Side-chain swaps in a minibinder against an acyl-CoA thioesterase

The surface that the binder covers on this Arcobacteraceae acyl-CoA thioesterase consists of an exposed β-strand, the helices beside it and a few neighboring loops. The 69-residue binder meets it with its first helix, a loop, a short strand and the beginning of its second helix. Every structure and outcome here is a computer prediction, and no binding has been measured.

Target sequence: MAKEKRDLPTKVKLTMLMTPSMANFSGVNVHGGEILKLLDQVAYACATQYCKTYVVTLSSDLVLFKNPIKVGSLVTFKAKINYTGTTSMEIGIKVISTDVKTKEKIHTNTCYFTMISVDENMKPKPVPKYIPITKKEKQRYKGALKRRKFRENLQNKS

Starting binder sequence: SPREIHSALLDRMGSLLDEFEQRNPGLNIDRIRVFFDFSPLRARTREGYERALQNFRDELERAEREARQ

Co-folded model of the target and the binder:
């Protein structure tokens, strides 16, 4: 009897051109608010694709990098499931800026979104358990656990 | 609805981030983390909504202080 694994989709990738309408006051860098909106959208897509329900954003842990994202670049958002709790999912997102002329790639930031699966009454709903298999998946899983503990400590320090 | 409240929070937090960047042009932030809480149930009231926004303001102020150390 052949057994075939049915893998739930755990990744989403989005590539967008950063247009002048997305610029901050400088005219050359993309506004941070525009990046936040795209991050939330990509996190939502990754989570809802995985759990097949509505999801809401519970929290975000944004890592800011020195290298701002420039208008006119191609920006890729690479989202992955890192961890699942009972009703929650951590989505890790890498943001990569590509210069369209040189094709040089820069990792500009990384963020982590905690998403909650909800039913039609906005009550938390169980998600399929994510089981990391590869070394990289296990490392991302361990990182998600550390971030969860850090978030709990941060909220307690008020 | 909870979806509309979430959308409103996202818009307002985006605006706060915009203001933070305007206030700090050229701020060089290496690996500074900004945490924000989107608790949808708390955001369903005006008070919870305002608290979420204030928490994000406080977080941006913390991030700014750390970047200047």
């Amino acid at each position: 009897m052949a057994k075939e694994k049915r893998d739930l989709p755990t990744k989403v990738k989005l590539t967008m051109l950063m247009t002048p309408s997305m610029a901050n006051f400088s005219g050359v860098n993309v506004h941070g608010g525009e990046i936040l909106k795209l991050l939330d959208q990509v996190a939502y897509a990754c989570a809802t694709q995985y759990c097949k329900t509505y999801v809401v954003t519970l929290s975000s842990d944004l890592v800011l990098f020195k290298n701002p994202i420039k208008v006119g670049s191609l920006v890729t958002f690479k989202a992955k499931i890192n961890y699942t709790g009972t009703t929650s999912m951590e989505i890790g997102i890498k943001v990569i800026s590509t210069d369209v002329k040189t094709k040089e790639k820069i990792h500009t930031n990384t963020c982590y979104f905690t998403m909650i699966s909800v039913d039609e009454n906005m009550k938390p709903k169980p998600v399929p358990k994510y089981i990391p298999i590869t070394k990289k998946e296990k490392q991302r899983y361990k990182g998600a656990l550390k971030r969860r503990k850090f978030r709990e400590n941060l909220q307690n320090k008020s | 609805s909870p979806r509309e409240i979430h959308s409103a929070l996202l818009d307002r937090m985006g605006s706060l981030l915009d203001e933070f960047e305007q206030r700090n042009p050229g701020l060089n932030i290496d690996r500074i983390r900004v945490f924000f809480d989107f608790s949808p149930l708390r955001a369903r009231t005006r008070e919870g909504y305002e608290r979420a926004l204030q928490n994000f303001r406080d977080e941006l102020e913390r991030a700014e202080r750390e970047a200047r150390q």

Each mutant is made from the best design so far, called the reference, and is compared with it. The starting binder is the first reference, and all swaps are in the binder.

1. What does L17F+Q22E do in the binder's first helix? Computed binding stays about the same, and the reference is unchanged. Binder L17 rests against target L36, whereas the larger phenylalanine lies against target G32 and L64. Position 22 only grazes target F25 as either glutamine or glutamate. One largely nonpolar contact appears to be traded for another of similar value.

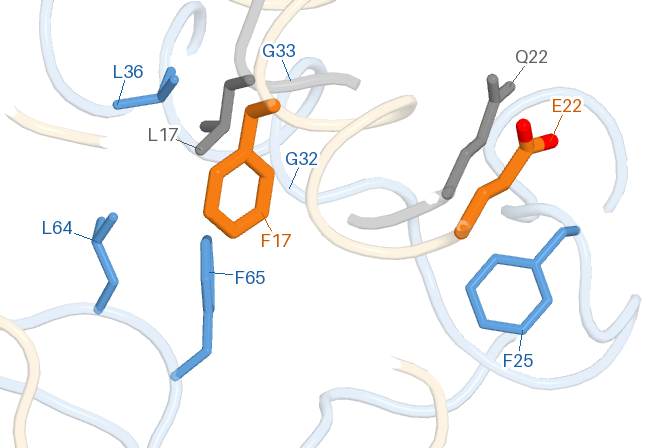
L17F+Q22E near target F25, G32, L36 and L64, with old side chains in gray, new ones in orange and target residues in blue. Throughout, dashed lines are the polar contacts of just the one model drawn; a bond that most other predictions lack is treated as absent in the text.

2. How does P40A, early in the binder's second helix, compare? It is predicted to bind about as well as the reference and is not kept. Neither proline nor alanine makes lasting contact with the target. Proline's ring restricts the backbone, but that restriction seems dispensable here.

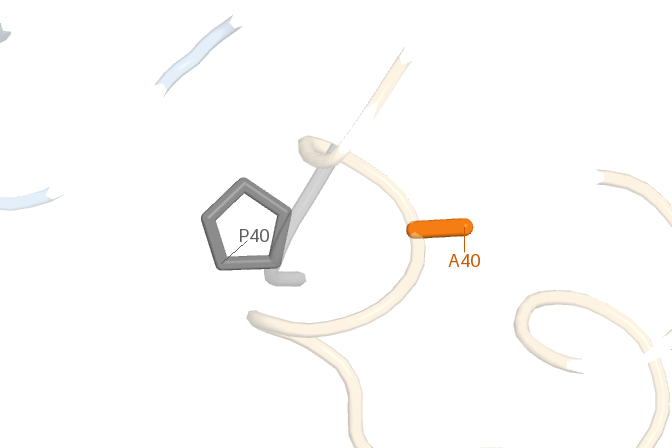
P40A, with the old binder laid onto the new pose and no target residue close enough to be drawn.

3. What follows from G14E+Q22M in the first helix? The mutant is a poorer predicted binder and is dropped. In the reference, binder G14 lightly touches target G33 and L36, and binder Q22 brushes target F25. The mutant cannot be placed reliably, so its contacts are unknown. A charged side chain may not fit where glycine lets the helices approach each other, though the methionine could also contribute.

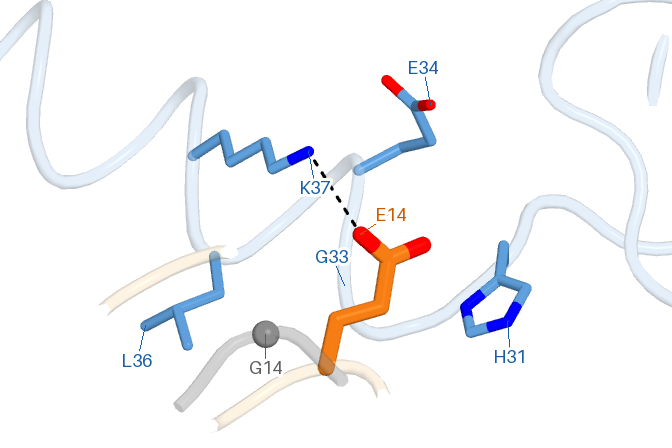
G14E beside target H31, G33, E34, L36 and K37.

4. What happens with P40R in the second helix? The modelled interaction is essentially unchanged, so the reference stands. Unlike proline, the long arginine reaches the target and forms a hydrogen bond with its last residue, S158. Binder F35 also gains contact with target D61. A bond to a chain end, which is probably mobile and exposed to water, may be worth little.

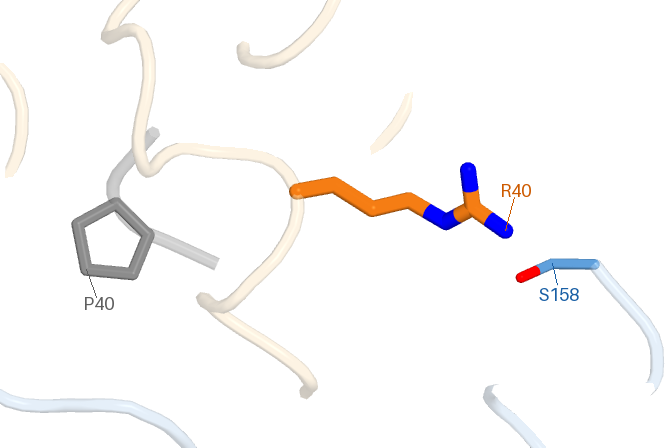
P40R and target S158, with the old binder laid onto the new pose.

5. Does S39A, near the start of the second helix, make a difference? Computed binding hardly moves, and the swap is left behind. Serine and alanine both make only glancing contact with target L58, which suggests that the serine hydroxyl contributes little.

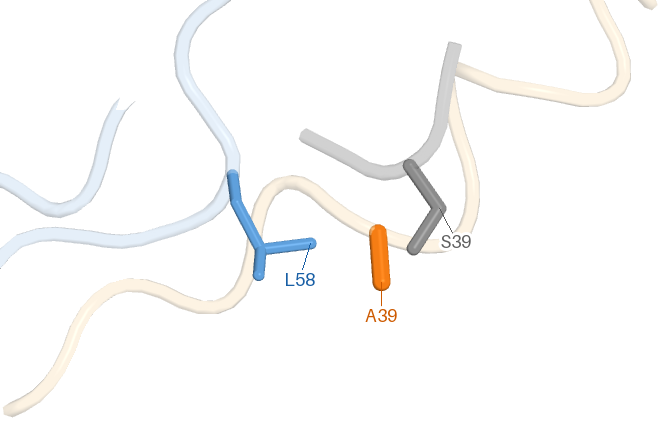
S39A next to target L58.

6. How does D37L, at the end of the binder's strand, fare? Predicted binding is level with the reference, which stays. The aspartate skims target L58, S59 and Q155, while the leucine settles against Q155. Binder F36 also picks up target L62. Neither the charge nor the added nonpolar contact seems decisive at this position.

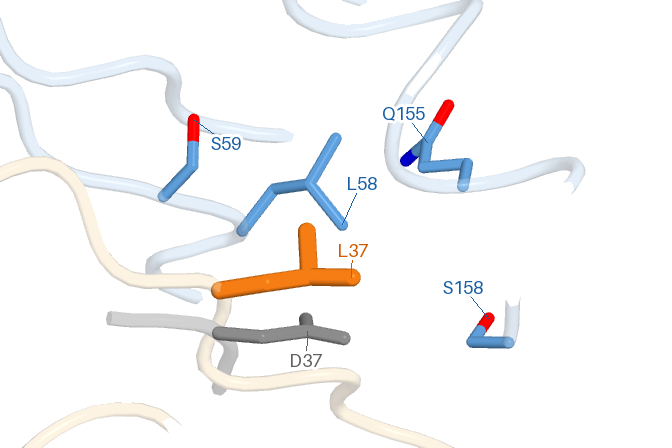
D37L among target L58, S59, Q155 and S158.

7. What about D37L+P40V, on either side of the junction between strand and second helix? This mutant is predicted to bind far more weakly and is discarded. It has no dependable pose, so contacts cannot explain the drop. D37L alone is tolerated, as are alanine and arginine at position 40, which points to valine or to the combination. Valine branches close to the backbone and is a poor helix former, so it might disturb this junction.

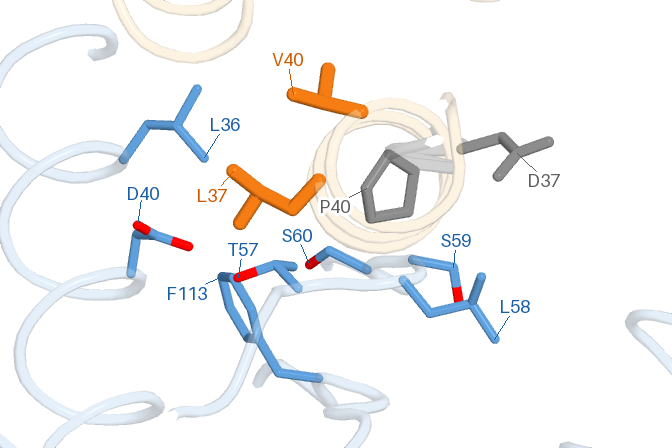
D37L+P40V laid onto the earlier design's pose, near target D40, T57, L58, S59 and S60.

8. What is the effect of R31Y, at the start of the binder's strand? Computed binding goes down, and the reference keeps its arginine. That arginine has only a faint contact with target F65, and the tyrosine mutant yields no trustworthy placement. With so little contact to lose, one possibility is that a bulky, rigid ring is hard to accommodate where the strands meet.

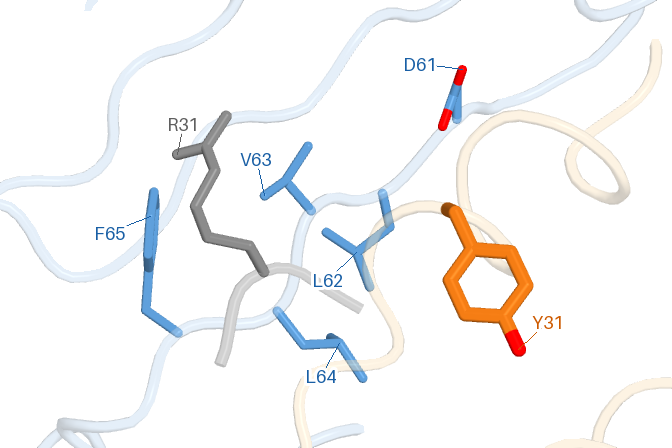
R31Y laid onto the earlier design's pose, beside target V63, L64 and F65.

9. How does V34L+F35H, in the middle of the strand, turn out? It is a better predicted binder and becomes the reference. Like the valine, binder L34 makes a backbone hydrogen bond with target L62 and leans on target L64. Binder F35 lies against target S59, R151 and L154, whereas H35 hydrogen-bonds to target D61. A polar ring plausibly suits this partly charged patch, but the leucine may share the credit.

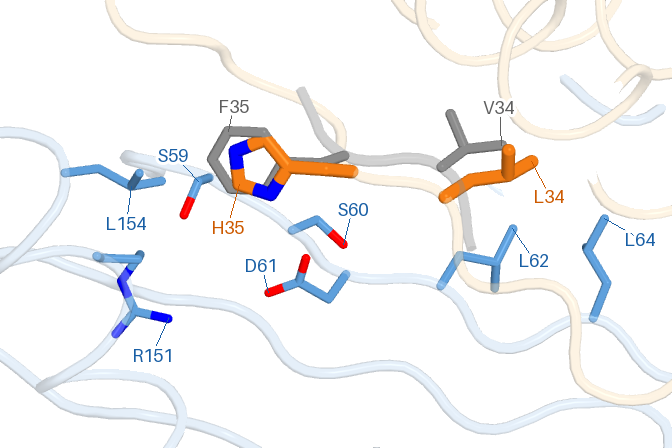
V34L+F35H with target S59, D61, L62, L64, R151 and L154.

10. What does L10K+D30N, in the first helix and the following loop, bring? The modelled interaction gets much weaker, and both swaps are rejected. Binder L10 nestles against target L36, K37 and D40, but lysine keeps only K37 and D40. Position 30 remains in light contact as asparagine. Binder F38 loses its side-chain contact with target L58, although binder F20 and I29 gain contact with target L64. Putting a charge beside target L36 and K37 is a likely cost, but this pair cannot separate it from D30N.

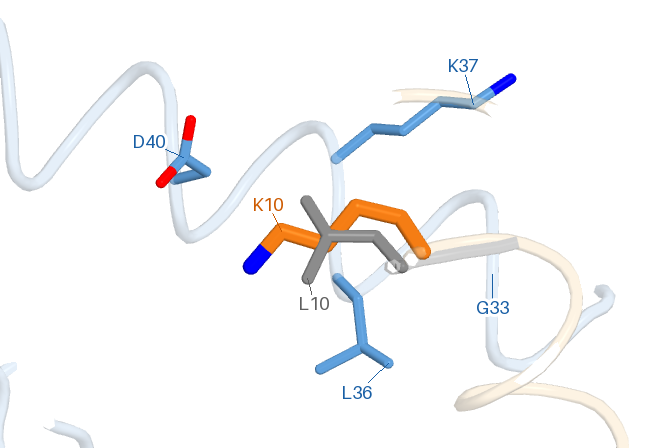
L10K facing target G33, L36, K37 and D40.

11. What comes of F36L+F38W, in the strand and the second helix? Predicted binding is little changed, and neither swap is retained. The leucine keeps the backbone hydrogen bond with target S60 and the contact with target L62, but no longer reaches target L36. Binder W38 preserves the phenylalanine's contacts with target T57, L58 and S59 and adds a hydrogen bond to S60. Binder R42 also meets target V56. Gains and losses may cancel, or each may be small.

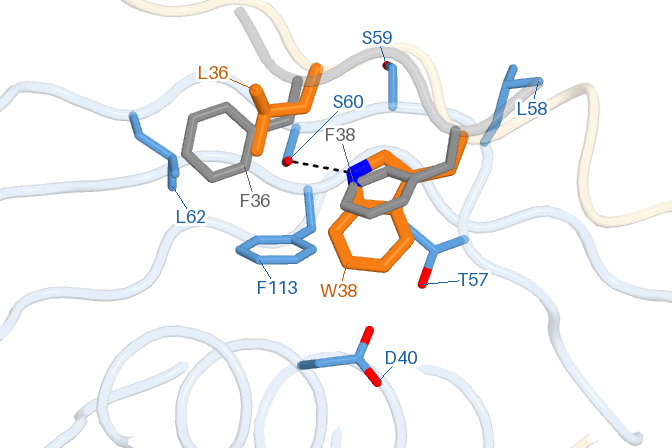
F36L+F38W near target T57, L58, S59, S60 and L62.

12. How does L10R, in the first helix, perform? It is predicted to bind more weakly, so leucine stays. Of the leucine's partners, target L36, K37 and D40, arginine retains only K37, and binder H6 loses its hydrogen bond to target D40. Both positive residues tried at position 10 give up target L36. This suggests that the spot needs a nonpolar side chain despite the acidic residue nearby.

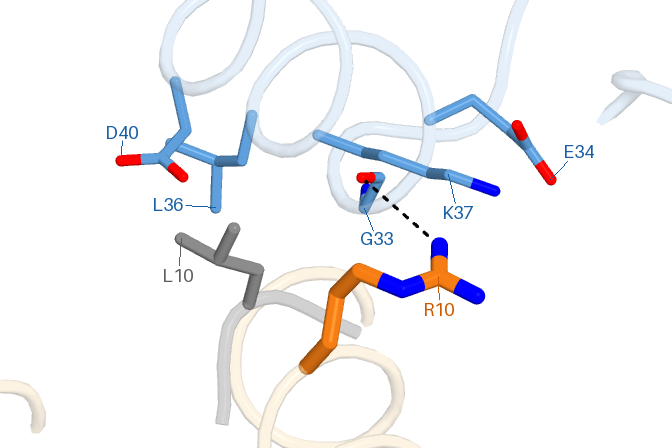
L10R beside target G33, L36, K37 and D40.

13. What does S15N+D18H do, farther along the first helix? Computed binding holds roughly steady, and the reference remains. Position 15 brushes target H31 both before and after. Binder D18 hydrogen-bonds to the backbone of target G32, while histidine lies against target N24, F25 and H31. The ring's broader contact may compensate for the lost bond.

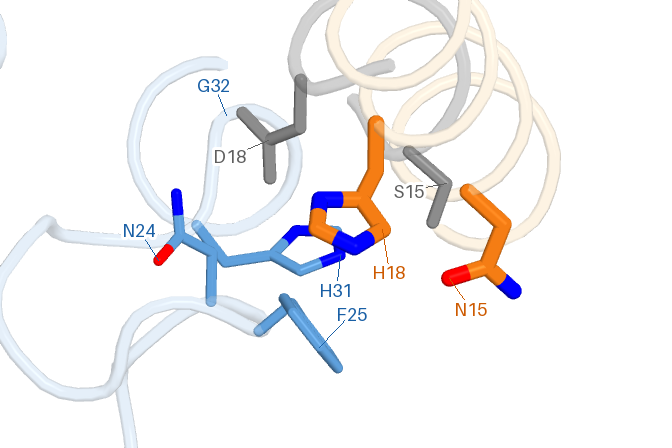
S15N+D18H with target N24, F25, H31 and G32.

14. Does R33K, in the binder's strand, matter? The mutant is an equally good predicted binder, or nearly so, and is not carried forward. Arginine and lysine both lie across target V63, and binder F20 and I32 gain contact with target L64. The two side chains share a positive charge and a long hydrocarbon stem, which probably makes them interchangeable here.

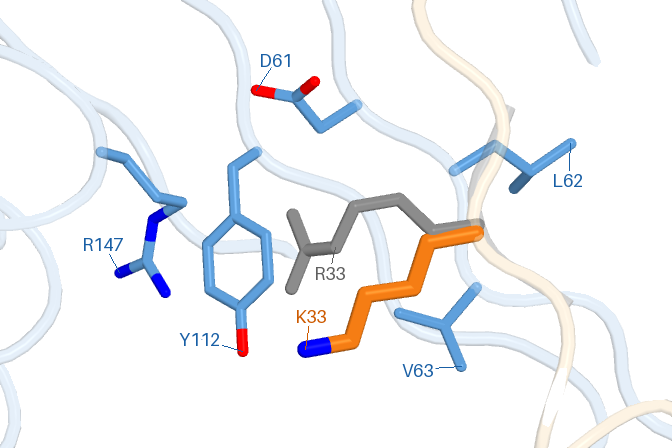
R33K near target D61, V63 and R147.

15. What results from M13F+R31G, in the first helix and at the start of the strand? The modelled interaction gets stronger, and this mutant takes over as the reference. Binder M13 rests on target L36, which the phenylalanine only grazes. Binder R31 has slight contact with target V63 and L64, whereas G31 forms a backbone hydrogen bond with L64. Binder D30 also bonds to the backbone of target K66, and binder I29 meets target L64. Glycine may let the strand draw closer and extend its pairing, consistent with the poorer prediction for tyrosine, but M13F cannot be excluded as a cause.

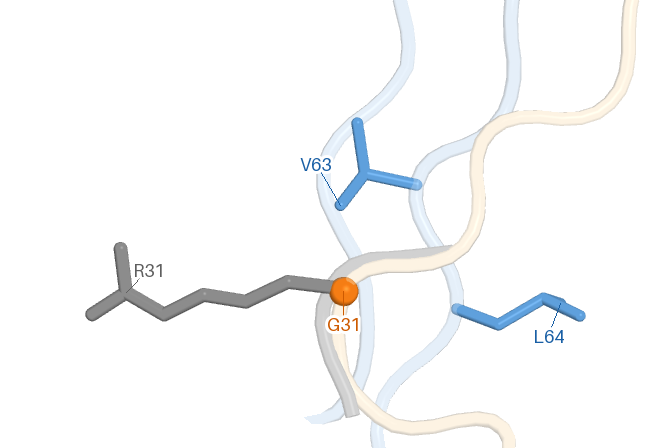
R31G alongside target V63 and L64.

16. How does F36M, in the strand, compare? Computed binding goes up, and methionine joins the reference. Both residues touch target L36 and make the backbone hydrogen bond with target S60. The phenylalanine also touches target L62, while methionine lies against S60. A flexible, unbranched side chain may fit better between the target's helix and strand, although the contacts change too little to establish this.

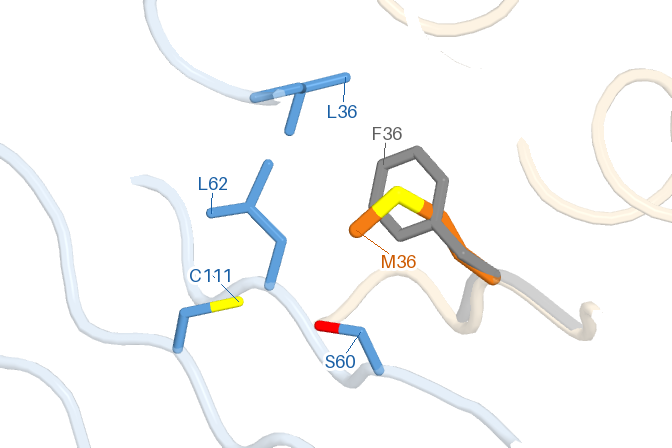
F36M among target L36, S60, L62 and C111.

17. What happens with H35F+M36F, which restores two starting residues in the strand? The mutant is a poorer predicted binder and is set aside. Binder F35 touches target S59, D61 and R151 but cannot make the histidine's hydrogen bond to D61. Position 36 keeps the same partners, and binder D18 loses its bond to the backbone of target G32. The result agrees with the earlier gains at these positions, but reversing F36M could account for it without any effect from H35F.

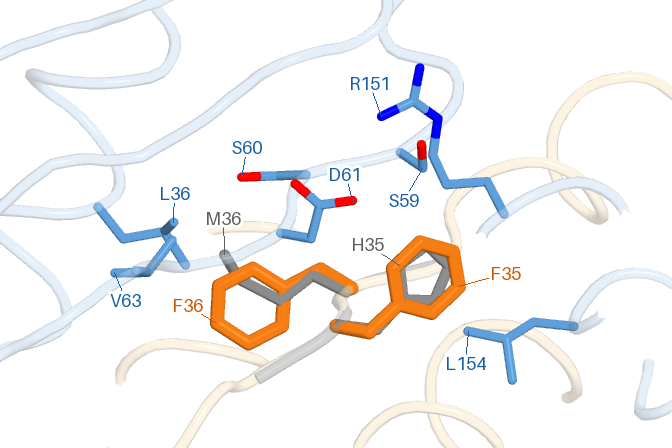
H35F+M36F with target L36, S59, S60, D61 and R151.

18. What does I29V do in the loop before the strand? Predicted binding shows no clear change, and isoleucine remains. Both branched, nonpolar side chains sit against target L64, so the extra carbon of isoleucine appears unnecessary for this contact.

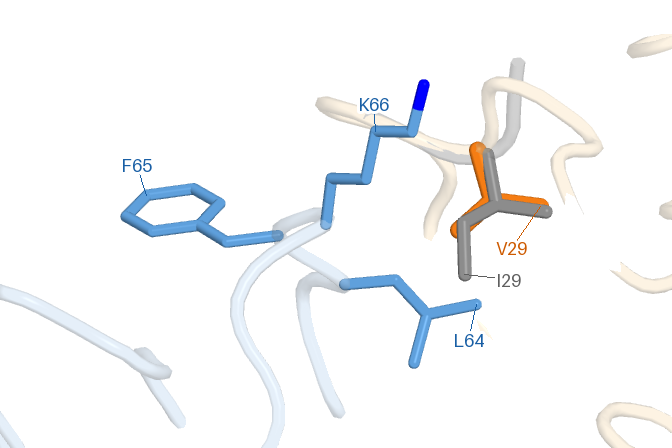
I29V near target L64, F65 and K66.

19. What is the effect of H6K, early in the first helix? The mutant is predicted to bind more tightly and becomes the reference. Binder H6 hydrogen-bonds to target D40 and touches target T57. Lysine forms a salt bridge with D40 and a hydrogen bond with T57. Binder D18 also gains a bond to target N24 while losing contact with target H31. Histidine is mostly uncharged at neutral pH, so lysine's full positive charge and longer reach probably suit the aspartate better.

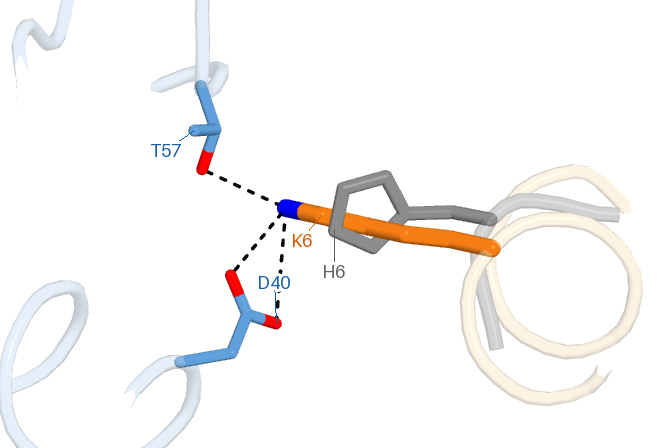
H6K with target D40 and T57.

The best design overall carries H6K+M13F+R31G+V34L+F35H+F36M. It is a far better predicted binder than the starting design, and its interface is modelled with confidence.

Final binder sequence: SPREIKSALLDRFGSLLDEFEQRNPGLNIDGIRLHMDFSPLRARTREGYERALQNFRDELERAEREARQ

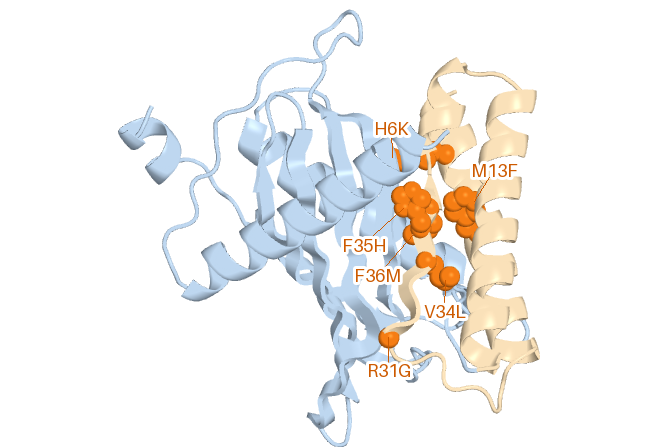
The whole final complex, with the target in pale blue, the binder in pale orange and side chains that differ from the start as orange spheres.

The predictions favor a binder that pairs its backbone with the target's exposed strand. Binder G31 and I32 bond to target L64, binder L34 to target L62, binder M36 to target S60, and binder F38 and S39 to target L58. Along this stretch they favor methionine at position 36, beside target L36, and accommodate a large aromatic residue at 38 and either arginine or lysine at 33. Glycine at 31 and a histidine at 35 that bonds to target D61 also belong to the preferred design, though each arrived with a second swap. Nonpolar side chains at binder positions 17, 29 and 34 cover target L64.

On the binder's first helix, the predictions favor lysine at position 6, reaching target D40 and T57, and leucine at 10, against target L36. Binder D11 forms a salt bridge with target K37, and the polar S15 and D18 bond to target H31, N24 and G32. The predictions argue against a positive charge at binder position 10, tyrosine at 31 and the pair D37L+P40V, and less certainly against glutamate in place of G14. Added contacts at the rim, such as those with target Q155 and S158, bring no clear computed gain.